Researcher: The target is a DUF2314 domain-containing protein from Rubritalea, possibly just one domain of it: MSEEEKYPYATLENDGYELDLIEAENRQKQGFLEEPIPADDERFAVEEGDIVKLVFHYAKPFKVEGKSHSLEHMWAVVTNTDDGIIVGYLDNQPQYTKLLTPGQEINFHPEHIIAIWRGE

The starting design is a 70-residue minibinder: MKKFERIFAERSDEELEELKEDLRRVIAGEMDAQELVKKHGLEFKKPSNMNVYYMFAYMVLDEFIKRRNQ

Computed backbone of the complex, before any changes:
Amino acid sequence: MSEEEKYPYATLENDGYELDLIEAENRQKQGFLEEPIPADDERFAVEEGDIVKLVFHYAKPFKVEGKSHSLEHMWAVVTNTDDGIIVGYLDNQPQYTKLLTPGQEINFHPEHIIAIWRGE
Amino acid sequence: MKKFERIFAERSDEELEELKEDLRRVIAGEMDAQELVKKHGLEFKKPSNMNVYYMFAYMVLDEFIKRRNQ
Repeated sequence: MSEEEKYPYATLENDGYELDLIEAENRQKQGFLEEPIPADDERFAVEEGDIVKLVFHYAKPFKVEGKSHSLEHMWAVVTNTDDGIIVGYLDNQPQYTKLLTPGQEINFHPEHIIAIWRGE
Repeated sequence: MKKFERIFAERSDEELEELKEDLRRVIAGEMDAQELVKKHGLEFKKPSNMNVYYMFAYMVLDEFIKRRNQ
């Protein structure tokens, strides 16, 4: 009997946040991103030490100056790419949540990546 | 082989121990990251003012040194 494999990514229900690919794709279609989302061959080729941008979507909006925020873009340092699940360390101080801290592990898929840092 | 391990494999034990100490200094705010990059001829990246990148590099280097000395 095979054991049921756990879903490896954060979910709104269990973790209070999730990574959001659909919002990034919608923003690209609407022309809101400064740079296009990297091609699949780039996103699937990231390796340890690369730095990538992810879209975090929060279950509980965070209110700043009367406005609710439930989404932010943050960078992560790729630490492991084995088994098709990318693990990275969060490389930003979150502005709109207390659920996450810099250095925390984030599991993600290449399709969650909206930018790859080129070292400029 | 991982990106950092390829970078470290080119260096002697003495060079790696010096890099490790300099990484500690950068993480502690005792050494400028640009100085580390120039001194060691590195292609390290820092897209934010957080030291997470250098902390990860330190961890990988420490494990690399331990494995090579076994």

How does it sit?

Modeller: All structures and binding outcomes here are computed, with none measured at the bench. The binder's first helix brings Lys2, Lys3 and Arg6 to an acidic patch that includes target Glu47, Asp50 and Asp82. Its loop from Lys45 to Met50 runs past target Trp117, Ile51 and Asp91, and its fourth helix lies against strands bearing Val77, Thr79 and Tyr89. Each variant is compared with the parent sequence, meaning the best design so far.

Researcher: Binder Glu63, in the fourth helix, has no lasting target contact. Would Glu63→Ala disrupt binding?

Modeller: No, predicted binding looks undisturbed. Alanine makes no lasting contact either, so the position seems to matter little. The parent sequence stays.

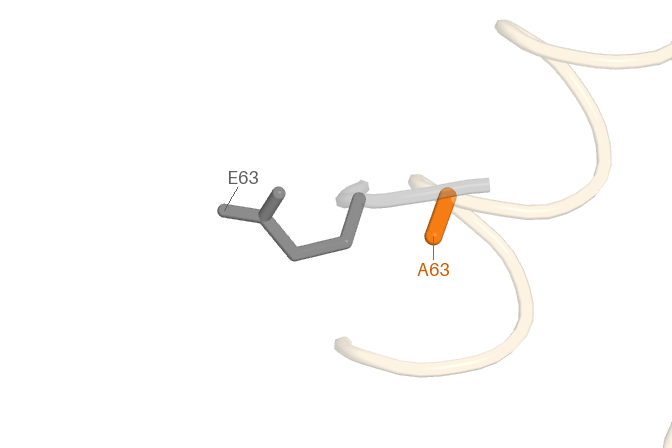
Glu63→Ala has no target residue near enough to draw; close-ups show the old side chain gray, the new one orange and target residues blue. These views use one predicted model apiece and draw its polar contacts as dashes; the description keeps to bonds found in a majority of the models.

Researcher: Loop residue Met50 rests against target Asp91, Asn92 and Pro102. Which way does Met50→Ala shift affinity?

Modeller: Upward; predicted affinity rises sharply. Alanine still touches Asp91 and Pro102, binder residues 49 and 50 both gain backbone-to-backbone hydrogen bonds with Asp91, and binder Lys46 forms a salt bridge with it. A small side chain probably lets the loop settle closer. This becomes the parent sequence.

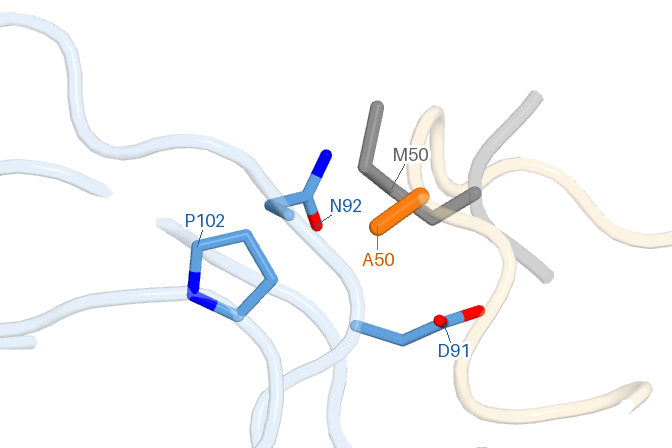
Met50→Ala, with target Asp91, Asn92 and Pro102.

Researcher: Besides that salt bridge, Lys46 touches target Ile51. What would you anticipate from Lys46→Gln?

Modeller: A decline in predicted binding. Glutamine only grazes its target neighbours, and the backbone bonds from binder residues 49 and 50 to Asp91 disappear. The positive charge may help hold the whole loop in place. We keep lysine.

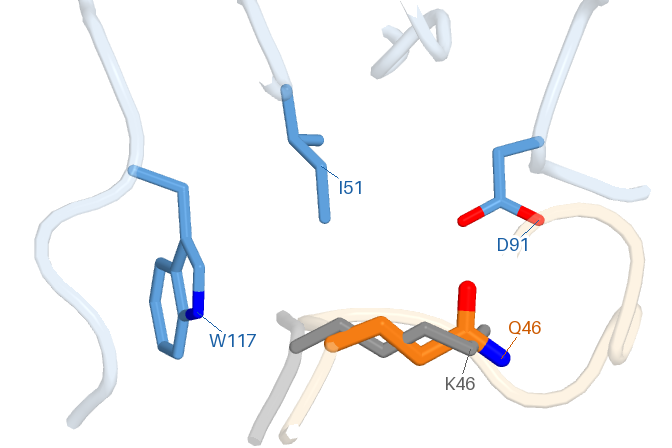
Lys46→Gln, with target Ile51, Asp91 and Trp117.

Researcher: Next along the loop, Pro47 lies against target Trp75 and Trp117. Is Pro47→Val beneficial, detrimental or neutral?

Modeller: Strongly detrimental in the prediction. Valine just brushes target Ile51 and Asp91, and binder Lys46 loses its salt bridge. Proline's ring suits aromatic surfaces and restricts the backbone, and valine probably replaces neither role. Proline stays.

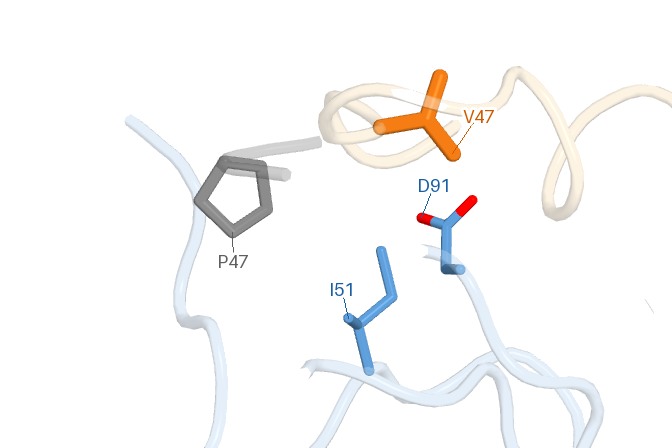
Pro47→Val, with target Ile51 and Asp91 and the old binder overlaid on the new pose.

Researcher: Phe56, in the fourth helix, contacts target Thr79. Is the Phe56→Asn variant a stronger binder?

Modeller: No, it is predicted to be far weaker, and the complex has no reliable arrangement. There are no new contacts to trust, but a small polar amide is plausibly a poor substitute for a broad nonpolar ring against these strands. The swap is dropped.

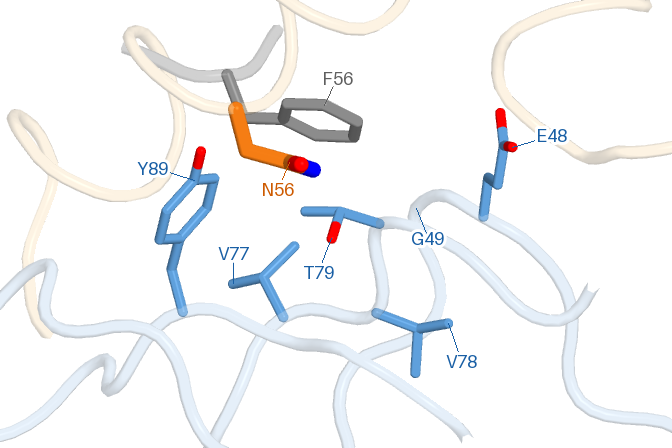
Phe56→Asn, with target residues including Val77, Thr79 and Tyr89.

Researcher: In the same helix, Tyr53 touches target Ile51 and Val77, and its backbone hydrogen-bonds to Asp91. Would Tyr53→Phe disrupt binding?

Modeller: No, it enhances predicted binding. Phenylalanine keeps those contacts and adds target Trp117, while binder Phe56 now reaches Val77. The hydroxyl had no listed bonding partner, so removing it probably suits this hydrophobic patch. The parent sequence now carries Ala50 and Phe53.

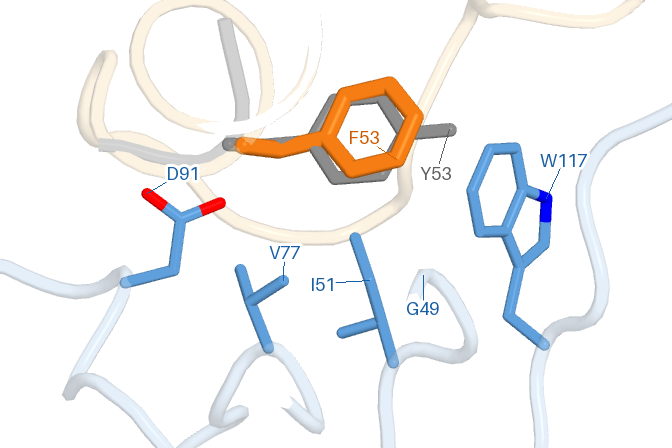
Tyr53→Phe, with target residues including Ile51, Val77, Asp91 and Trp117.

Researcher: In the first helix, Lys3 forms a salt bridge with target Asp50, touches Glu47 and hydrogen-bonds to the backbones of Gly49 and Arg118. Where does Lys3→Met send affinity?

Modeller: Steeply downward, by prediction, with no dependable placement of the binder. Methionine has similar length but lacks the charged tip, which likely anchors this helix to the acidic patch. Lysine remains.

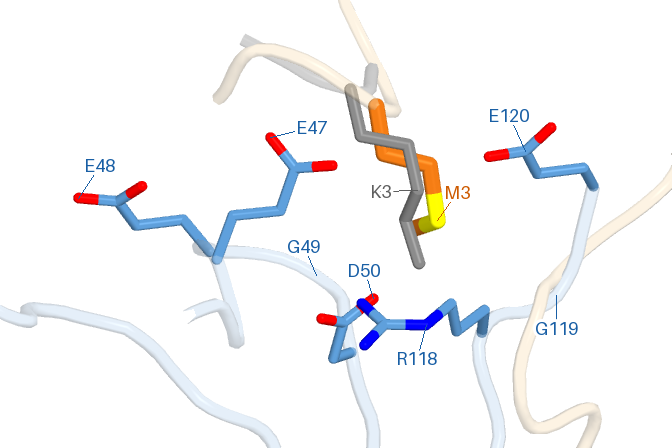
Lys3→Met, overlaid on the earlier design's pose, with target residues including Glu47, Gly49, Asp50 and Arg118.

Researcher: One helical turn away, Arg6 pairs with target Glu47 in a salt bridge. What do you expect of Arg6→Phe?

Modeller: A large computed decline. Phenylalanine finds no stable contact, and binder Lys3 loses touch with Glu47 too. An uncharged ring presumably has little to offer an acidic side chain. We retain arginine.

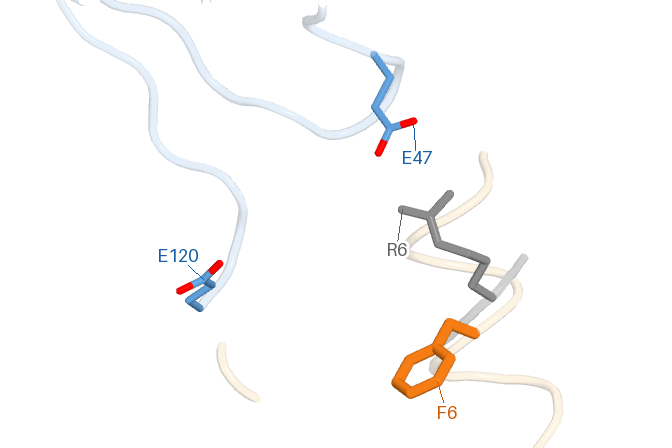
Arg6→Phe, with target Glu47 and Glu120.

Researcher: Binder Phe56 now sits against target Glu48, Val77 and Thr79. Choose a label for Phe56→His.

Modeller: Detrimental, and heavily so in the model, which again cannot place the binder with confidence. Histidine is aromatic but smaller and more polar. Together with asparagine, this suggests the site needs nonpolar bulk and that a ring alone is insufficient. Phenylalanine stays.

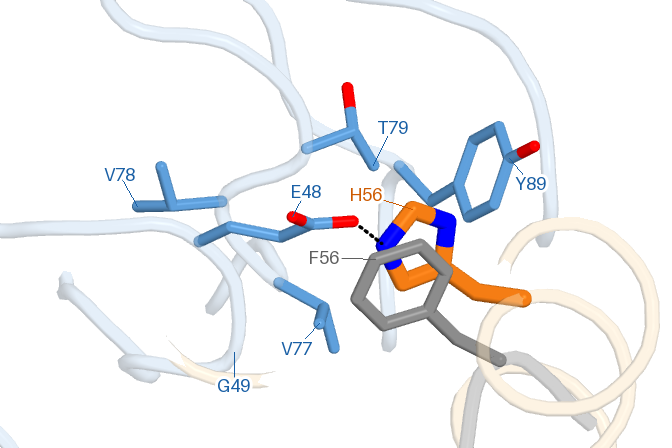
Phe56→His, with target residues including Glu48, Val77 and Thr79.

Researcher: Loop residue Glu43 touches target Gly119 and Glu120. Does the Glu43→Asp variant bind more strongly?

Modeller: No, it is predicted to bind about as well. The shorter acid only skims target Arg118 and Gly119, and binder Lys3 loses its bonds to the target backbone. These contacts appear dispensable. The parent sequence is unchanged.

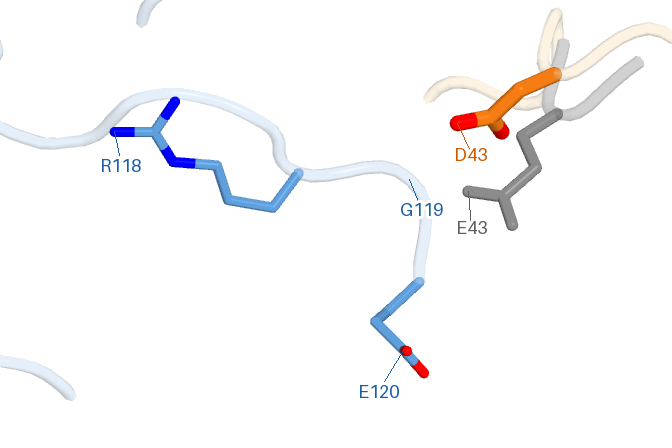
Glu43→Asp, with target Arg118, Gly119 and Glu120.

Researcher: Binder Ala50 has its backbone bond to target Asp91 and nestles against Asn92 and Pro102. Would Ala50→Tyr disrupt binding?

Modeller: Yes, predicted binding is severely disrupted. Tyrosine keeps only a glancing contact with Asp91, without the backbone bond, and binder Lys46 leaves target Ile51. The ring is probably too large for the loop to lie close. Alanine is kept.

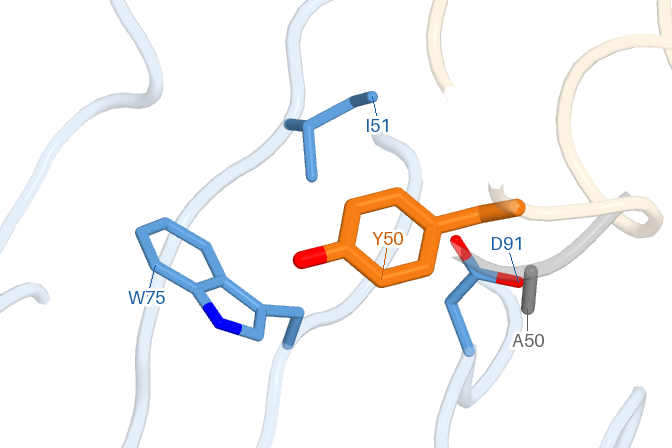
Ala50→Tyr, with target Ile51, Trp75 and Asp91 and the old binder overlaid on the new pose.

Researcher: Binder Lys46 currently touches target Ile51 and Trp117 while pairing with Asp91. Predict the direction for Lys46→Leu.

Modeller: Downward; affinity likely drops a long way. Leucine holds on to Ile51 alone, and binder Ser48 loses target Trp75. As with glutamine, the salt bridge is gone, and hydrophobic contact apparently cannot make up for it. The swap is discarded.

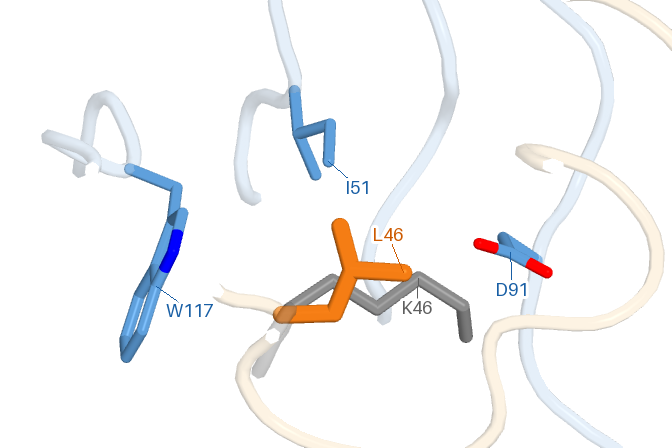
Lys46→Leu, with target Ile51, Asp91 and Trp117.

Researcher: Leu42, in the binder's loop, makes no sustained contact with the target. What would you anticipate from Leu42→Asn?

Modeller: A predicted improvement. Asparagine has no sustained contact either. Binder Pro47 gains target Ile51, while Lys46 loses Trp117 and Lys3 loses its bonds to the target backbone, so the contacts don't explain the gain. Asn42 joins Ala50 and Phe53 in the parent sequence.

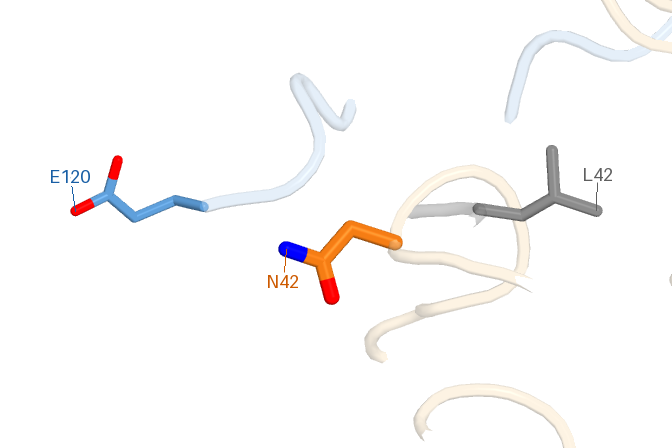
Leu42→Asn, with target Glu120.

Researcher: Binder Pro47 now meets target Ile51, Trp75 and Trp117. Which label fits Pro47→Trp?

Modeller: Detrimental, by a wide computed margin. Despite its size, tryptophan touches only Trp117. Since valine also fares poorly, proline's compact shape and rigidity seem to count for more than hydrophobicity. Proline is retained.

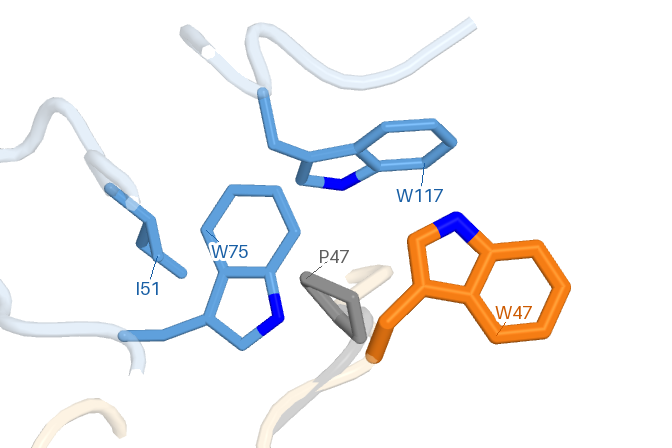
Pro47→Trp, with target Ile51, Trp75 and Trp117.

Researcher: Binder Ser48 touches target Trp75 and hydrogen-bonds to Asp91. Is Ser48→Gln a stronger binder?

Modeller: No, a much weaker one in the prediction. Glutamine touches Trp75 and Asn92 but loses Asp91, and neighbouring binder Asn49 loses its bonds to Asp91 and Asn92. The longer side chain probably displaces the loop. Serine stays.

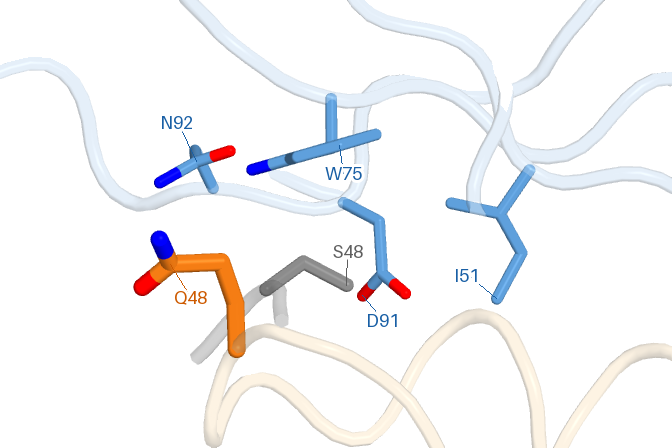
Ser48→Gln, with target Ile51, Trp75, Asp91 and Asn92.

Researcher: Would Ser48→His, replacing that same serine between target Trp75 and Asp91, disrupt binding?

Modeller: Yes, modelled binding suffers greatly. Histidine makes the same contacts as glutamine and costs the same bonds. Both can form hydrogen bonds, so the site seems to need a donor as short as serine. The parent sequence stands.

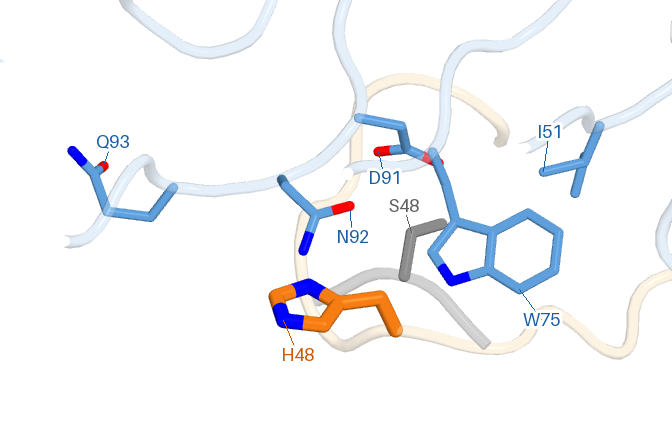
Ser48→His, with target residues including Trp75, Asp91 and Asn92.

Researcher: Back to binder Ala50, beside target Asp91, Asn92 and Pro102. Which way does Ala50→Lys move affinity?

Modeller: Downward; affinity likely drops. Lysine keeps the backbone bond and also reaches target Gln93, but binder Asn49 loses its bond to Gln93 and Phe53 its bond to Asp91. A flexible chain seems easier to accommodate than tyrosine, yet lysine, tyrosine and methionine all point to limited room. We keep alanine.

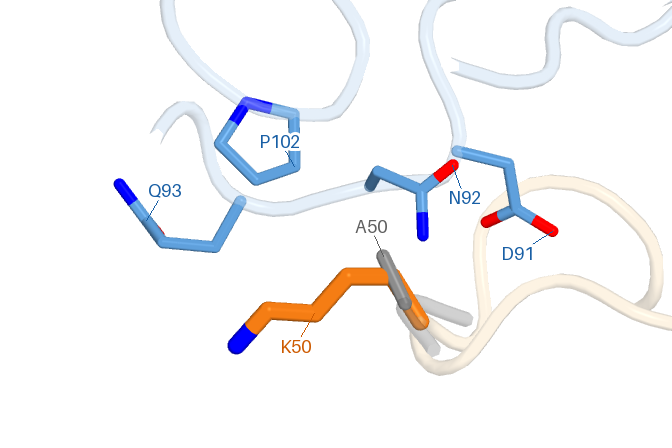
Ala50→Lys, with target Asp91, Asn92, Gln93 and Pro102.

Researcher: Binder Asn49 hydrogen-bonds to target Asn92 and to the backbones of Asp91 and Gln93. What outcome would you expect from Asn49→Met?

Modeller: A decline, as modelled. Methionine makes no persistent contact, and binder Ala50 loses its backbone bond to Asp91. Asparagine's amide likely helps fasten the two loops together, which a nonpolar side chain cannot do. Asparagine remains.

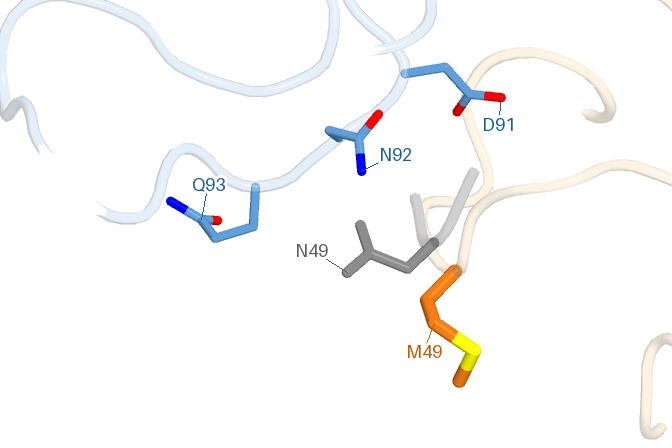
Asn49→Met, with target Asp91, Asn92 and Gln93.

Researcher: Which design comes out best overall?

Modeller: The one carrying Leu42→Asn, Met50→Ala and Tyr53→Phe. Its interface is confidently modelled, and it is predicted to bind far better than the start: MKKFERIFAERSDEELEELKEDLRRVIAGEMDAQELVKKHGNEFKKPSNANVFYMFAYMVLDEFIKRRNQ

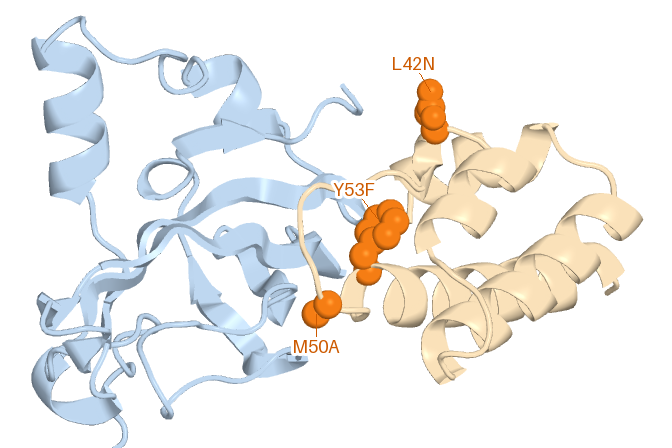
The final complex, with the target pale blue, the binder pale orange and the side chains that differ from the start as orange spheres.

Researcher: What does this target want from a binder?

Modeller: The predictions favor a loop fitted closely around target Asp91. Binder Lys46 supplies a positive charge, Ser48 a short hydrogen-bond donor and Asn49 an amide that reaches target Asn92 and Gln93. A small Ala50 appears to let the backbone join in, while rigid Pro47 sits against target Ile51, Trp75 and Trp117.

On either side, they favor nonpolar rings at binder positions 53 and 56, over target Ile51, Val77 and Thr79, and positive charges at 3 and 6, facing target Asp50 and Glu47. Binder positions 43 and 63 tolerate the swaps tried, and asparagine is preferred to leucine at 42 for unclear reasons.

They argue against bulk at binder positions 48 and 50, replacing Pro47, removing the charge at 3, 6 or 46, a nonpolar residue at 49 and a polar one at 56.